A surface that mixes exposed hydrophobic side chains with charged ones poses an awkward problem: a binder must cover the greasy parts without stranding charges that water would otherwise solvate. The site here, on translation initiation factor 2 subunit beta, was such a surface, formed by a helix and its neighboring loops. The binder was a 116-residue nanobody, numbered sequentially along its chain rather than by an antibody convention. All structures and binding effects below are a computer model's plausible guesses, not measurements.

The target sequence was: MSEDYEKLLDRALEQVPKAVLESSRFQIPEAEVAIVGNRTILRNFRSIASALNREPEHLIKYLLRELGVAGNIEGTQAVFQGKFLNTAVDERIRRYVEEFVLCRECGKPDTRLERRERFYILRCEACGARASMRSV

The starting nanobody was: EVQLVESGGGQVETGGSLRLSCQASGSLSDLLLVAWFRQRPGKEREFVATIGISLGRKTYGSSVKGRFTISRDNAKSTVYLQMNSLKPEDTAVYYCYALRLRGESWGQGTQVTVSS

The two are predicted to dock like this:
Amino acid sequence: MSEDYEKLLDRALEQVPKAVLESSRFQIPEAEVAIVGNRTILRNFRSIASALNREPEHLIKYLLRELGVAGNIEGTQAVFQGKFLNTAVDERIRRYVEEFVLCRECGKPDTRLERRERFYILRCEACGARASMRSV
Amino acid sequence: EVQLVESGGGQVETGGSLRLSCQASGSLSDLLLVAWFRQRPGKEREFVATIGISLGRKTYGSSVKGRFTISRDNAKSTVYLQMNSLKPEDTAVYYCYALRLRGESWGQGTQVTVSS
Repeated sequence: MSEDYEKLLDRALEQVPKAVLESSRFQIPEAEVAIVGNRTILRNFRSIASALNREPEHLIKYLLRELGVAGNIEGTQAVFQGKFLNTAVDERIRRYVEEFVLCRECGKPDTRLERRERFYILRCEACGARASMRSV
Repeated sequence: EVQLVESGGGQVETGGSLRLSCQASGSLSDLLLVAWFRQRPGKEREFVATIGISLGRKTYGSSVKGRFTISRDNAKSTVYLQMNSLKPEDTAVYYCYALRLRGESWGQGTQVTVSS
């Protein structure tokens, strides 16, 4: 009993869904924000985009729309024409992840966004699912 | 780190219903997603249901779709799994899971036993 039980427990622990466990390496840096005058500097913008495996241009377009301001990418940073705390920026990043990064069939974040003429395809590399998506 | 506490497990006859609860130690608004997984004896832990926190998108495993419903109560920082039309195959330890931008958390599990 003890050896078979221990093997069963080991297999049960190993059976935590690998899609979810592999996504445990999904670690998005906390937004590093500085407010300068009437502007917000997201200092680690490109690190966040890289961790998400997304084009910086796609991410910034989303953030500008959701924050309701103009802005641009400057080097490794994003600049927003408005005052936002890191919590506000993190909230929009969470929305971005749910909408554009998590697979709609298996929930795993191992996805890519493939551009087509007038839309995108979200392709999951874990389960092979595809979903068409509108532009930001 | 967020702590997750499951409750509501127990024994029920085939065709019956149970409602599982998963209470998070902090606000749900800091999470990306909350999910339920289950593990049957001798089997791999399998996905049951998810709810995305920001957009509220729900997904279900094929074996439970139409019978199980995931929901949440933000004021209580709690996510629920309503399990209807239960079958003996649903017997398992059910685990709550939360994903954050910077990590994940698992609950301790709650046993659900469905007798024939």

In the starting model, the binder's CDR1 loop rested Leu32 on target Phe26, Arg94 and Val97, and Leu33 on target Leu102. The CDR2 backbone hydrogen-bonded to target Glu98. In CDR3, Leu101 lay against target Ile28, Ile93 and Arg94 and paired its backbone with that of Ile28. Each variant was made from the best design so far and judged against it.

For this binder, Asp30Gln, Arg57Asp and Arg100Ile together were predicted to hinder binding greatly. In CDR2, Arg57 had lain against target Arg104, so an aspartate might have relieved repulsion, while the other two residues had only grazed the target. The model could not place the variant reliably, leaving the cause open.

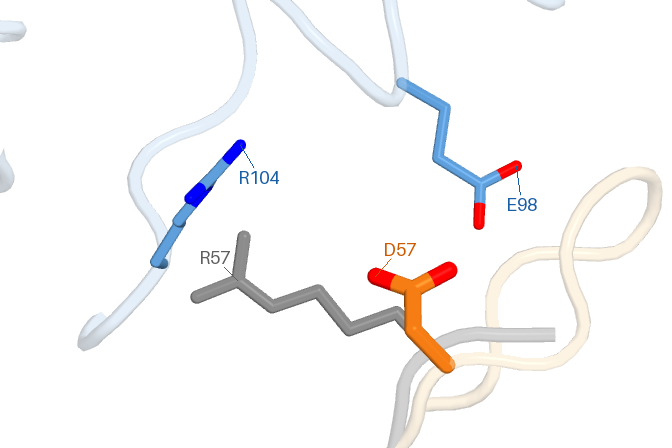
Arg57Asp overlaid on the earlier pose near target Glu98 and Arg104, with the old side chain gray, the new one orange and target residues blue. Dashes in these pictures mark polar contacts in a single prediction; the description keeps to bonds found in a majority of the models.

Compared with the starting design, the binder carrying Leu32Ile and Arg102Gly showed a large predicted gain in affinity. Ile32 kept target Arg94 and Val97 but exchanged Phe26 for Glu98. Losing the arginine in CDR3 removed packing against target Ile28 and Glu30, yet the binder shifted and its Leu101 reached target Asp90. A branched isoleucine and a flexible glycine may have let the loops settle closer. Both were carried forward.

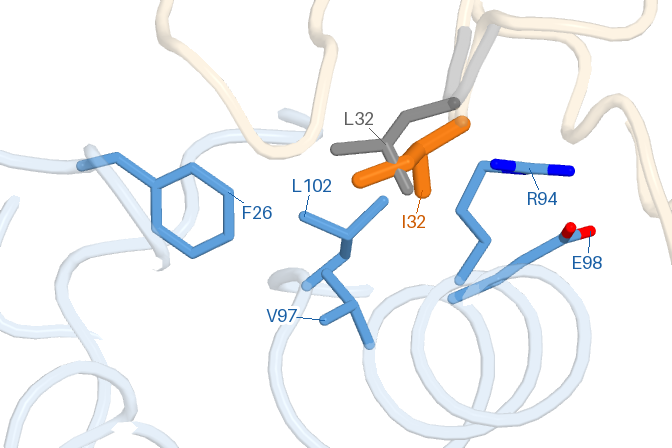
Leu32Ile with target Phe26, Arg94, Val97, Glu98 and Leu102.

Leu55Ile, Arg57Lys and Gly103Glu were expected to lower affinity sharply. Ile55 kept leucine's contacts, and Lys57 gained a backbone hydrogen bond to target Glu98 but remained a positive charge beside target Arg104. In CDR3, Glu103 lost glycine's backbone bond to target Phe26, and the backbone pairing with target Ile28 slipped from binder Leu101 to Gly102. That displacement may have been the cost.

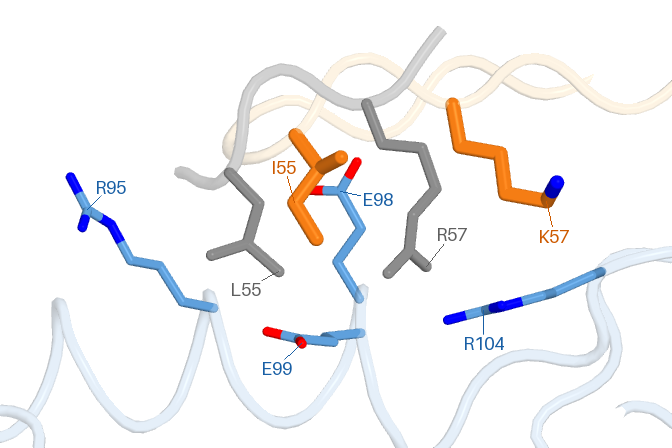
Leu55Ile and Arg57Lys with target Arg95, Glu98, Glu99 and Arg104.

Next came Ile32Leu with Gly103Ser, which gave a much looser predicted binder. Leucine gave up the packing on target Glu98. Ser103 made no lasting contact, and the binder's backbone bonds to target Phe26 and Ile28 both disappeared. Glycine can adopt backbone angles that other residues resist, so even serine may have distorted the loop.

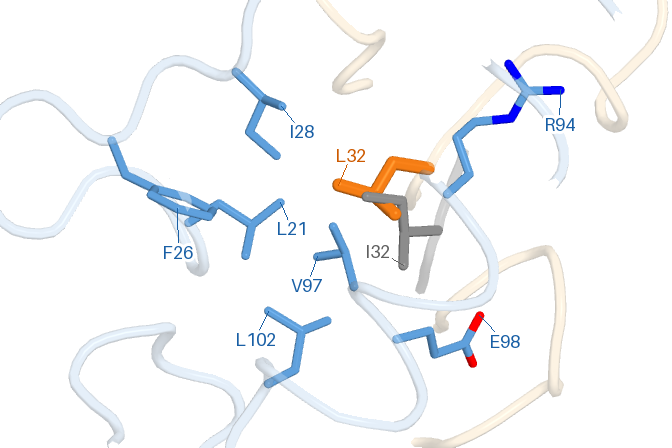
Ile32Leu with target Phe26, Arg94, Val97, Glu98 and Leu102.

The Leu33Ile, Leu55Tyr and Leu101His variant was computed to be by far the weaker binder. No trustworthy pose emerged. All three leucines had packed on the target, and a polar histidine would seem poorly suited to Leu101's place against target Ile28 and Ile93, though its effect was not isolated.

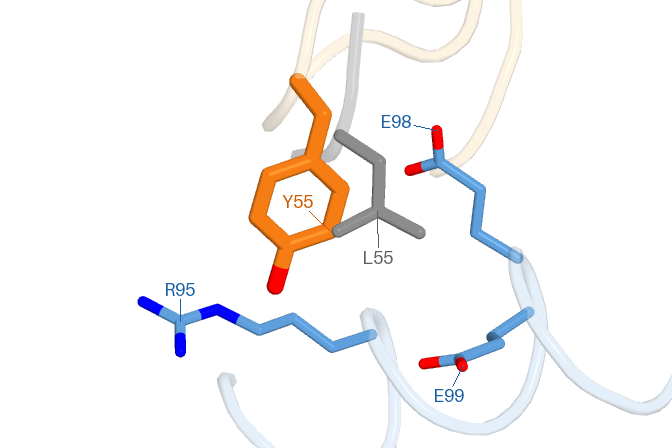
Leu55Tyr overlaid on the earlier pose, with target Arg95, Glu98 and Glu99.

With Gly52Asn, Arg57Trp and Glu104Asp, the binder was predicted to hold the target much more loosely. Gly52 and Glu104 had made only glancing contact, and Arg57 had rested on target Arg104. Added bulk may have crowded CDR2 near target Glu98, but the pose was too uncertain to tell.

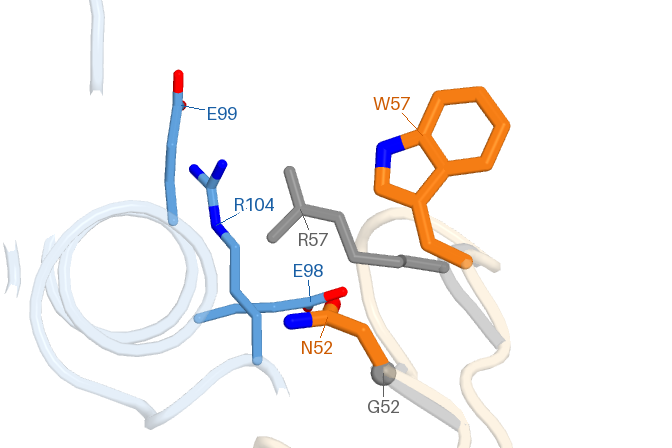
Arg57Trp and Gly52Asn overlaid on the earlier pose, with target Glu98, Glu99 and Arg104.

Ile53Asn, Arg57Leu and Tyr97Leu hindered modelled binding severely. Ile53 had bonded to target Glu98 through its backbone, and CDR3's Tyr97 had brushed target Pro109. Again there was no dependable pose to interpret, and removing the positive charge beside target Arg104 had not rescued the combination.

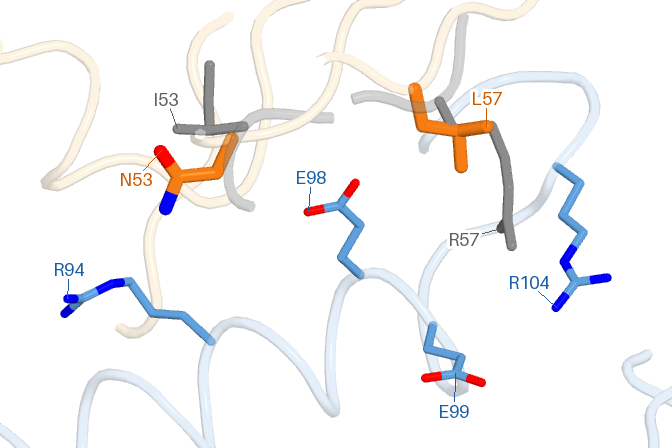
Arg57Leu and Ile53Asn overlaid on the earlier pose, with target Arg94, Glu98, Glu99 and Arg104.

Relative to the best design so far, the binder with Leu99Ile and Arg100Met showed a gain in computed affinity. In CDR3, Ile99 retained target Phe26 and Leu102 and added Pro109, whereas Met100, like the arginine, hardly met Phe26. Binder Leu33, Tyr97 and Glu104 picked up target Gly107, Lys108 and Phe26, respectively, although Ser54 left target Arg95. Isoleucine's shape probably suited this hydrophobic patch. Both mutations were kept.

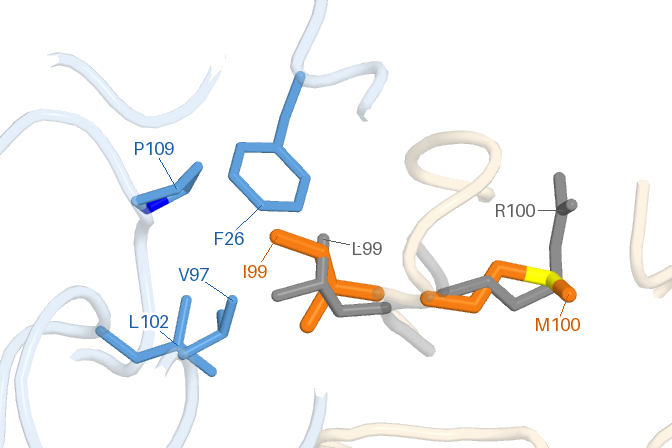
Leu99Ile and Arg100Met with target Phe26, Val97, Leu102 and Pro109.

Ser54His and Gly103Ile were expected to reduce affinity greatly. His54 preserved the backbone bond to target Glu98 and added packing on Arg95, while Ile103 stayed at the margin of target Phe26. These contacts did not explain the loss, though strain from replacing glycine was a possibility.

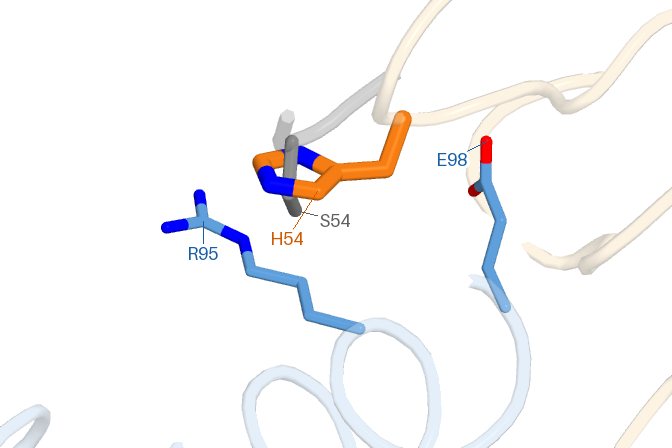
Ser54His with target Arg95 and Glu98.

Pairing Arg57Gly with Ile99Leu produced a far looser binder in the prediction. Gly57 lost the packing on target Arg104, and Leu99 held target Phe26 but released Leu102 and Pro109. As the pose moved, binder Ile32 and Leu33 also shed contacts. New ones between binder Thr59 and target Arg104 and Glu105 apparently could not compensate.

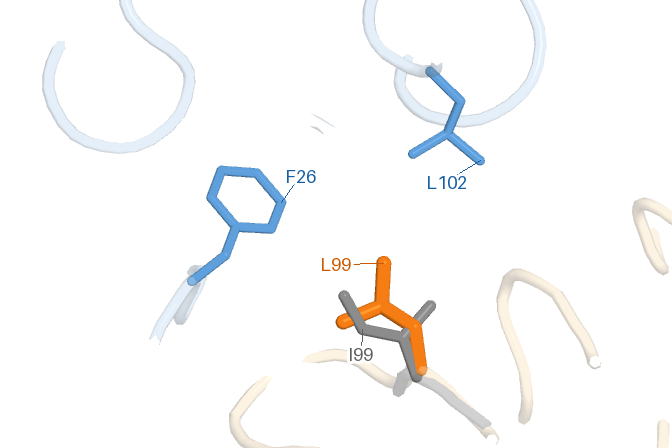
Ile99Leu with target Phe26 and Leu102, the earlier binder overlaid on the new pose.

The variant built with Leu33Phe and Tyr97Arg was modelled as much the weaker binder. Phe33 kept target Leu102 but lost Gly107. Arg97 gave up tyrosine's packing on target Lys108, and binder Phe37 and Ile99 lost Lys108 and Pro109, respectively. An aromatic ring can lie along a lysine's hydrocarbon stem, whereas arginine brings a like charge, which may have pushed this loop away.

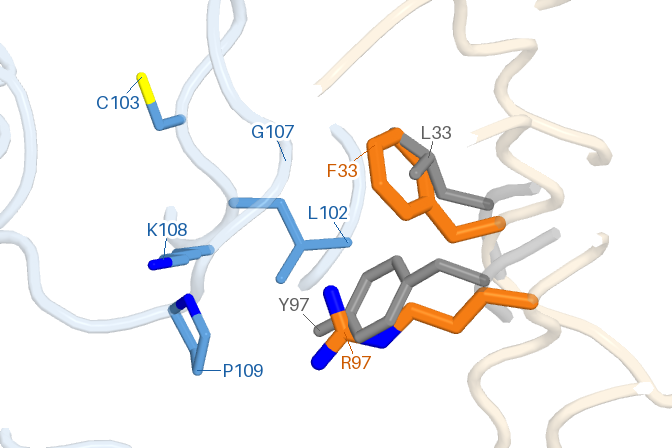
Leu33Phe and Tyr97Arg with target Leu102, Gly107, Lys108 and Pro109.

As for Leu33Ile with Glu104Ala, the predicted grip on the target was looser. Ile33 retained target Leu102 without Gly107, and alanine lost glutamate's packing on target Phe26 and Pro109. Binder Tyr97 and Ile99 also came away from target Lys108 and Pro109, suggesting that the longer side chain at 104 had supported its neighbors.

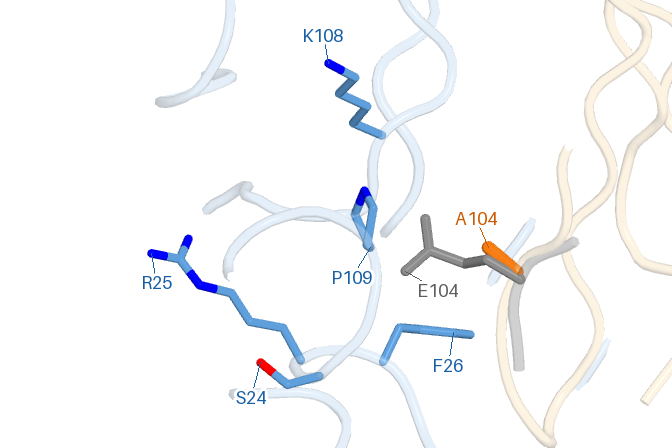
Glu104Ala with target Arg25, Phe26, Lys108 and Pro109.

Gly102Val and Glu104Phe were predicted to hinder binding. Val102 remained peripheral, and Phe104 lay against target Ser23 instead of Phe26 and Pro109. Binder Tyr97 and Trp106 both lost target Lys108. Size alone, it seemed, could not stand in for the glutamate.

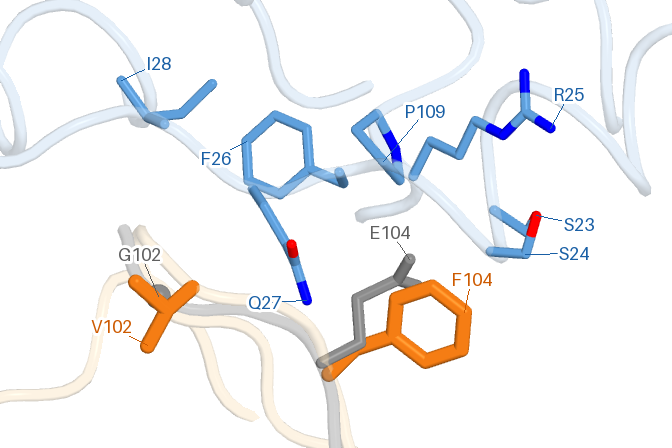
Glu104Phe and Gly102Val with target Ser23, Phe26, Gln27, Ile28 and Pro109.

Against the best design so far, the binder carrying Leu33Ser, Leu55Ile and Met100Arg gained predicted affinity. Ser33 largely withdrew from target Leu102 and Gly107, and the restored Arg100 stayed marginal. Ile55 added target Arg95 to its contacts with Glu98 and Glu99. Binder Ser54 also regained Arg95, while Arg57 traded packing on target Arg104 for a backbone bond to Glu98. A closer fit of CDR2 on the helix may have outweighed the losses. All three were carried forward.

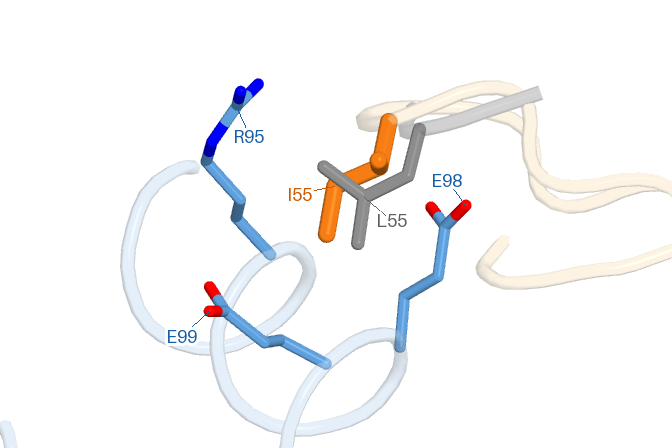
Leu55Ile with target Arg95, Glu98 and Glu99.

Arg57Ser and Gly103Ile were expected to lower affinity steeply. Ser57 removed the like-charge pairing and added a side-chain hydrogen bond to target Glu98, and binder Arg100 formed a salt bridge with target Glu30. However, with Ile103 still only skimming the surface, the backbone pairing with target Ile28 again slid from Leu101 to Gly102, and Ile99 lost target Leu102. The new polar bonds apparently did not repay a displaced CDR3.

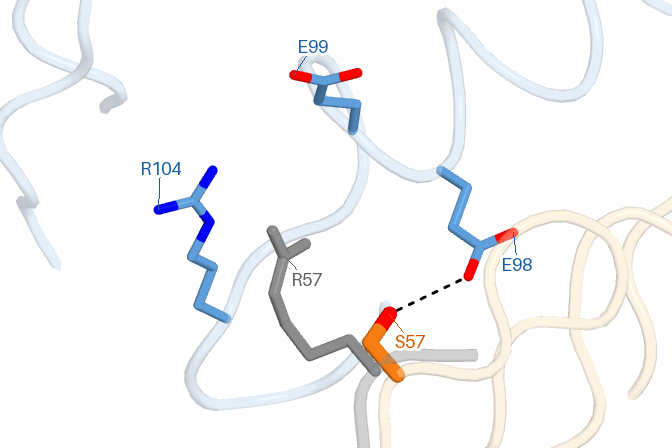
Arg57Ser with target Glu98, Glu99 and Arg104.

The combination of Ile53Val and Gly103Val yielded a far looser computed binder. Ile53 had offered its backbone to target Glu98, and Gly103 had just grazed target Phe26. No credible pose explained the result, but it matched the earlier variants that replaced this glycine.

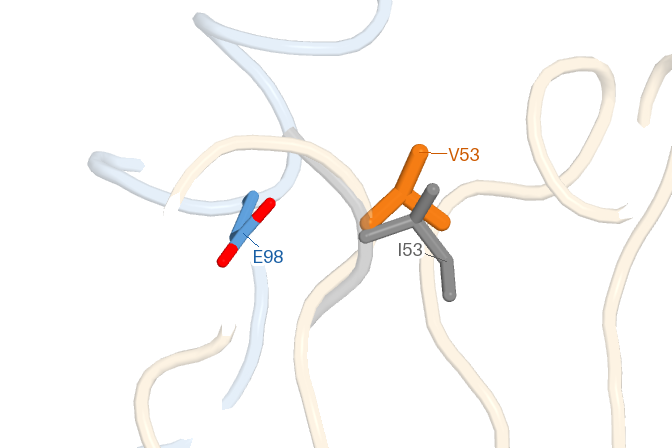
Ile53Val overlaid on the earlier pose, with target Glu98.

The Ile32Leu, Ile55Leu and Glu104Ser variant was predicted to be much the weaker binder. Leu32 swung from target Glu98 to Phe26, Leu55 lost target Arg95, and Ser104 gave up glutamate's packing on target Phe26 and its hydrogen bond to that residue's backbone. Binder Tyr97, Ile99 and Trp106 lost contacts too, so small changes seemed to have loosened several parts of the interface at once.

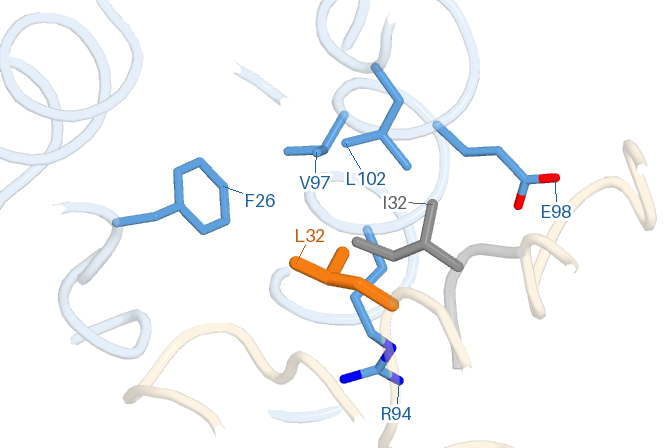
Ile32Leu with target Phe26, Arg94, Val97, Glu98 and Leu102.

The best design overall therefore carried Leu32Ile, Leu33Ser, Leu55Ile, Leu99Ile and Arg102Gly. It was modelled with confidence and predicted to bind far better than the start.

Its sequence was: EVQLVESGGGQVETGGSLRLSCQASGSLSDLISVAWFRQRPGKEREFVATIGISIGRKTYGSSVKGRFTISRDNAKSTVYLQMNSLKPEDTAVYYCYAIRLGGESWGQGTQVTVSS

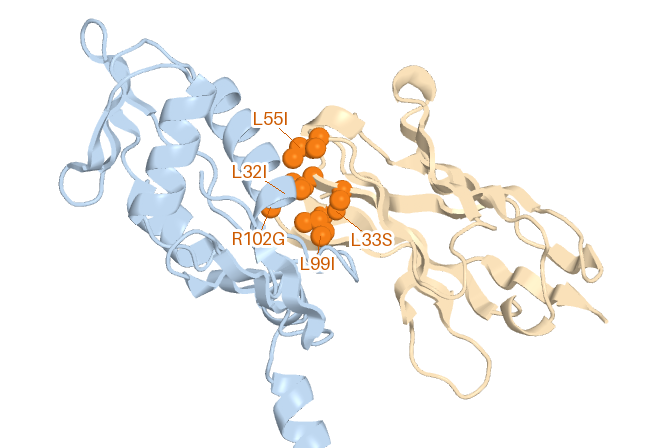
The final complex, with the target pale blue, the binder pale orange and side chains that differ from the start as orange spheres.

Because mutations always came in groups, the preferences at each position remained inferences. On the target's helix, the predictions favored isoleucine at binder position 32 against Arg94, Val97 and Glu98, and at 55 against Arg95, Glu98 and Glu99, with the backbone of binder residues 53 to 57 bonded to Glu98. In CDR3 they favored Ile99 on target Phe26, Leu102 and Pro109, a hydrophobic Leu101 paired with target Ile28, and Glu104 bonded to the backbone of target Phe26. Aromatic Phe37, Tyr97 and Trp106 covered target Lys108, while framework Phe47 met target Glu105 and Cys106. Glycine was favored at binder positions 102 and 103, and a small serine was accommodated at 33.

The predictions argued against returning to leucine at binder positions 32 or 99, placing a positive charge at 97, or replacing Glu104. Every variant that changed Gly103 or Arg57 fared far worse, despite the like charge beside that arginine. Above all, they favored preserving the fit of the loops over adding attractive contacts that displaced them.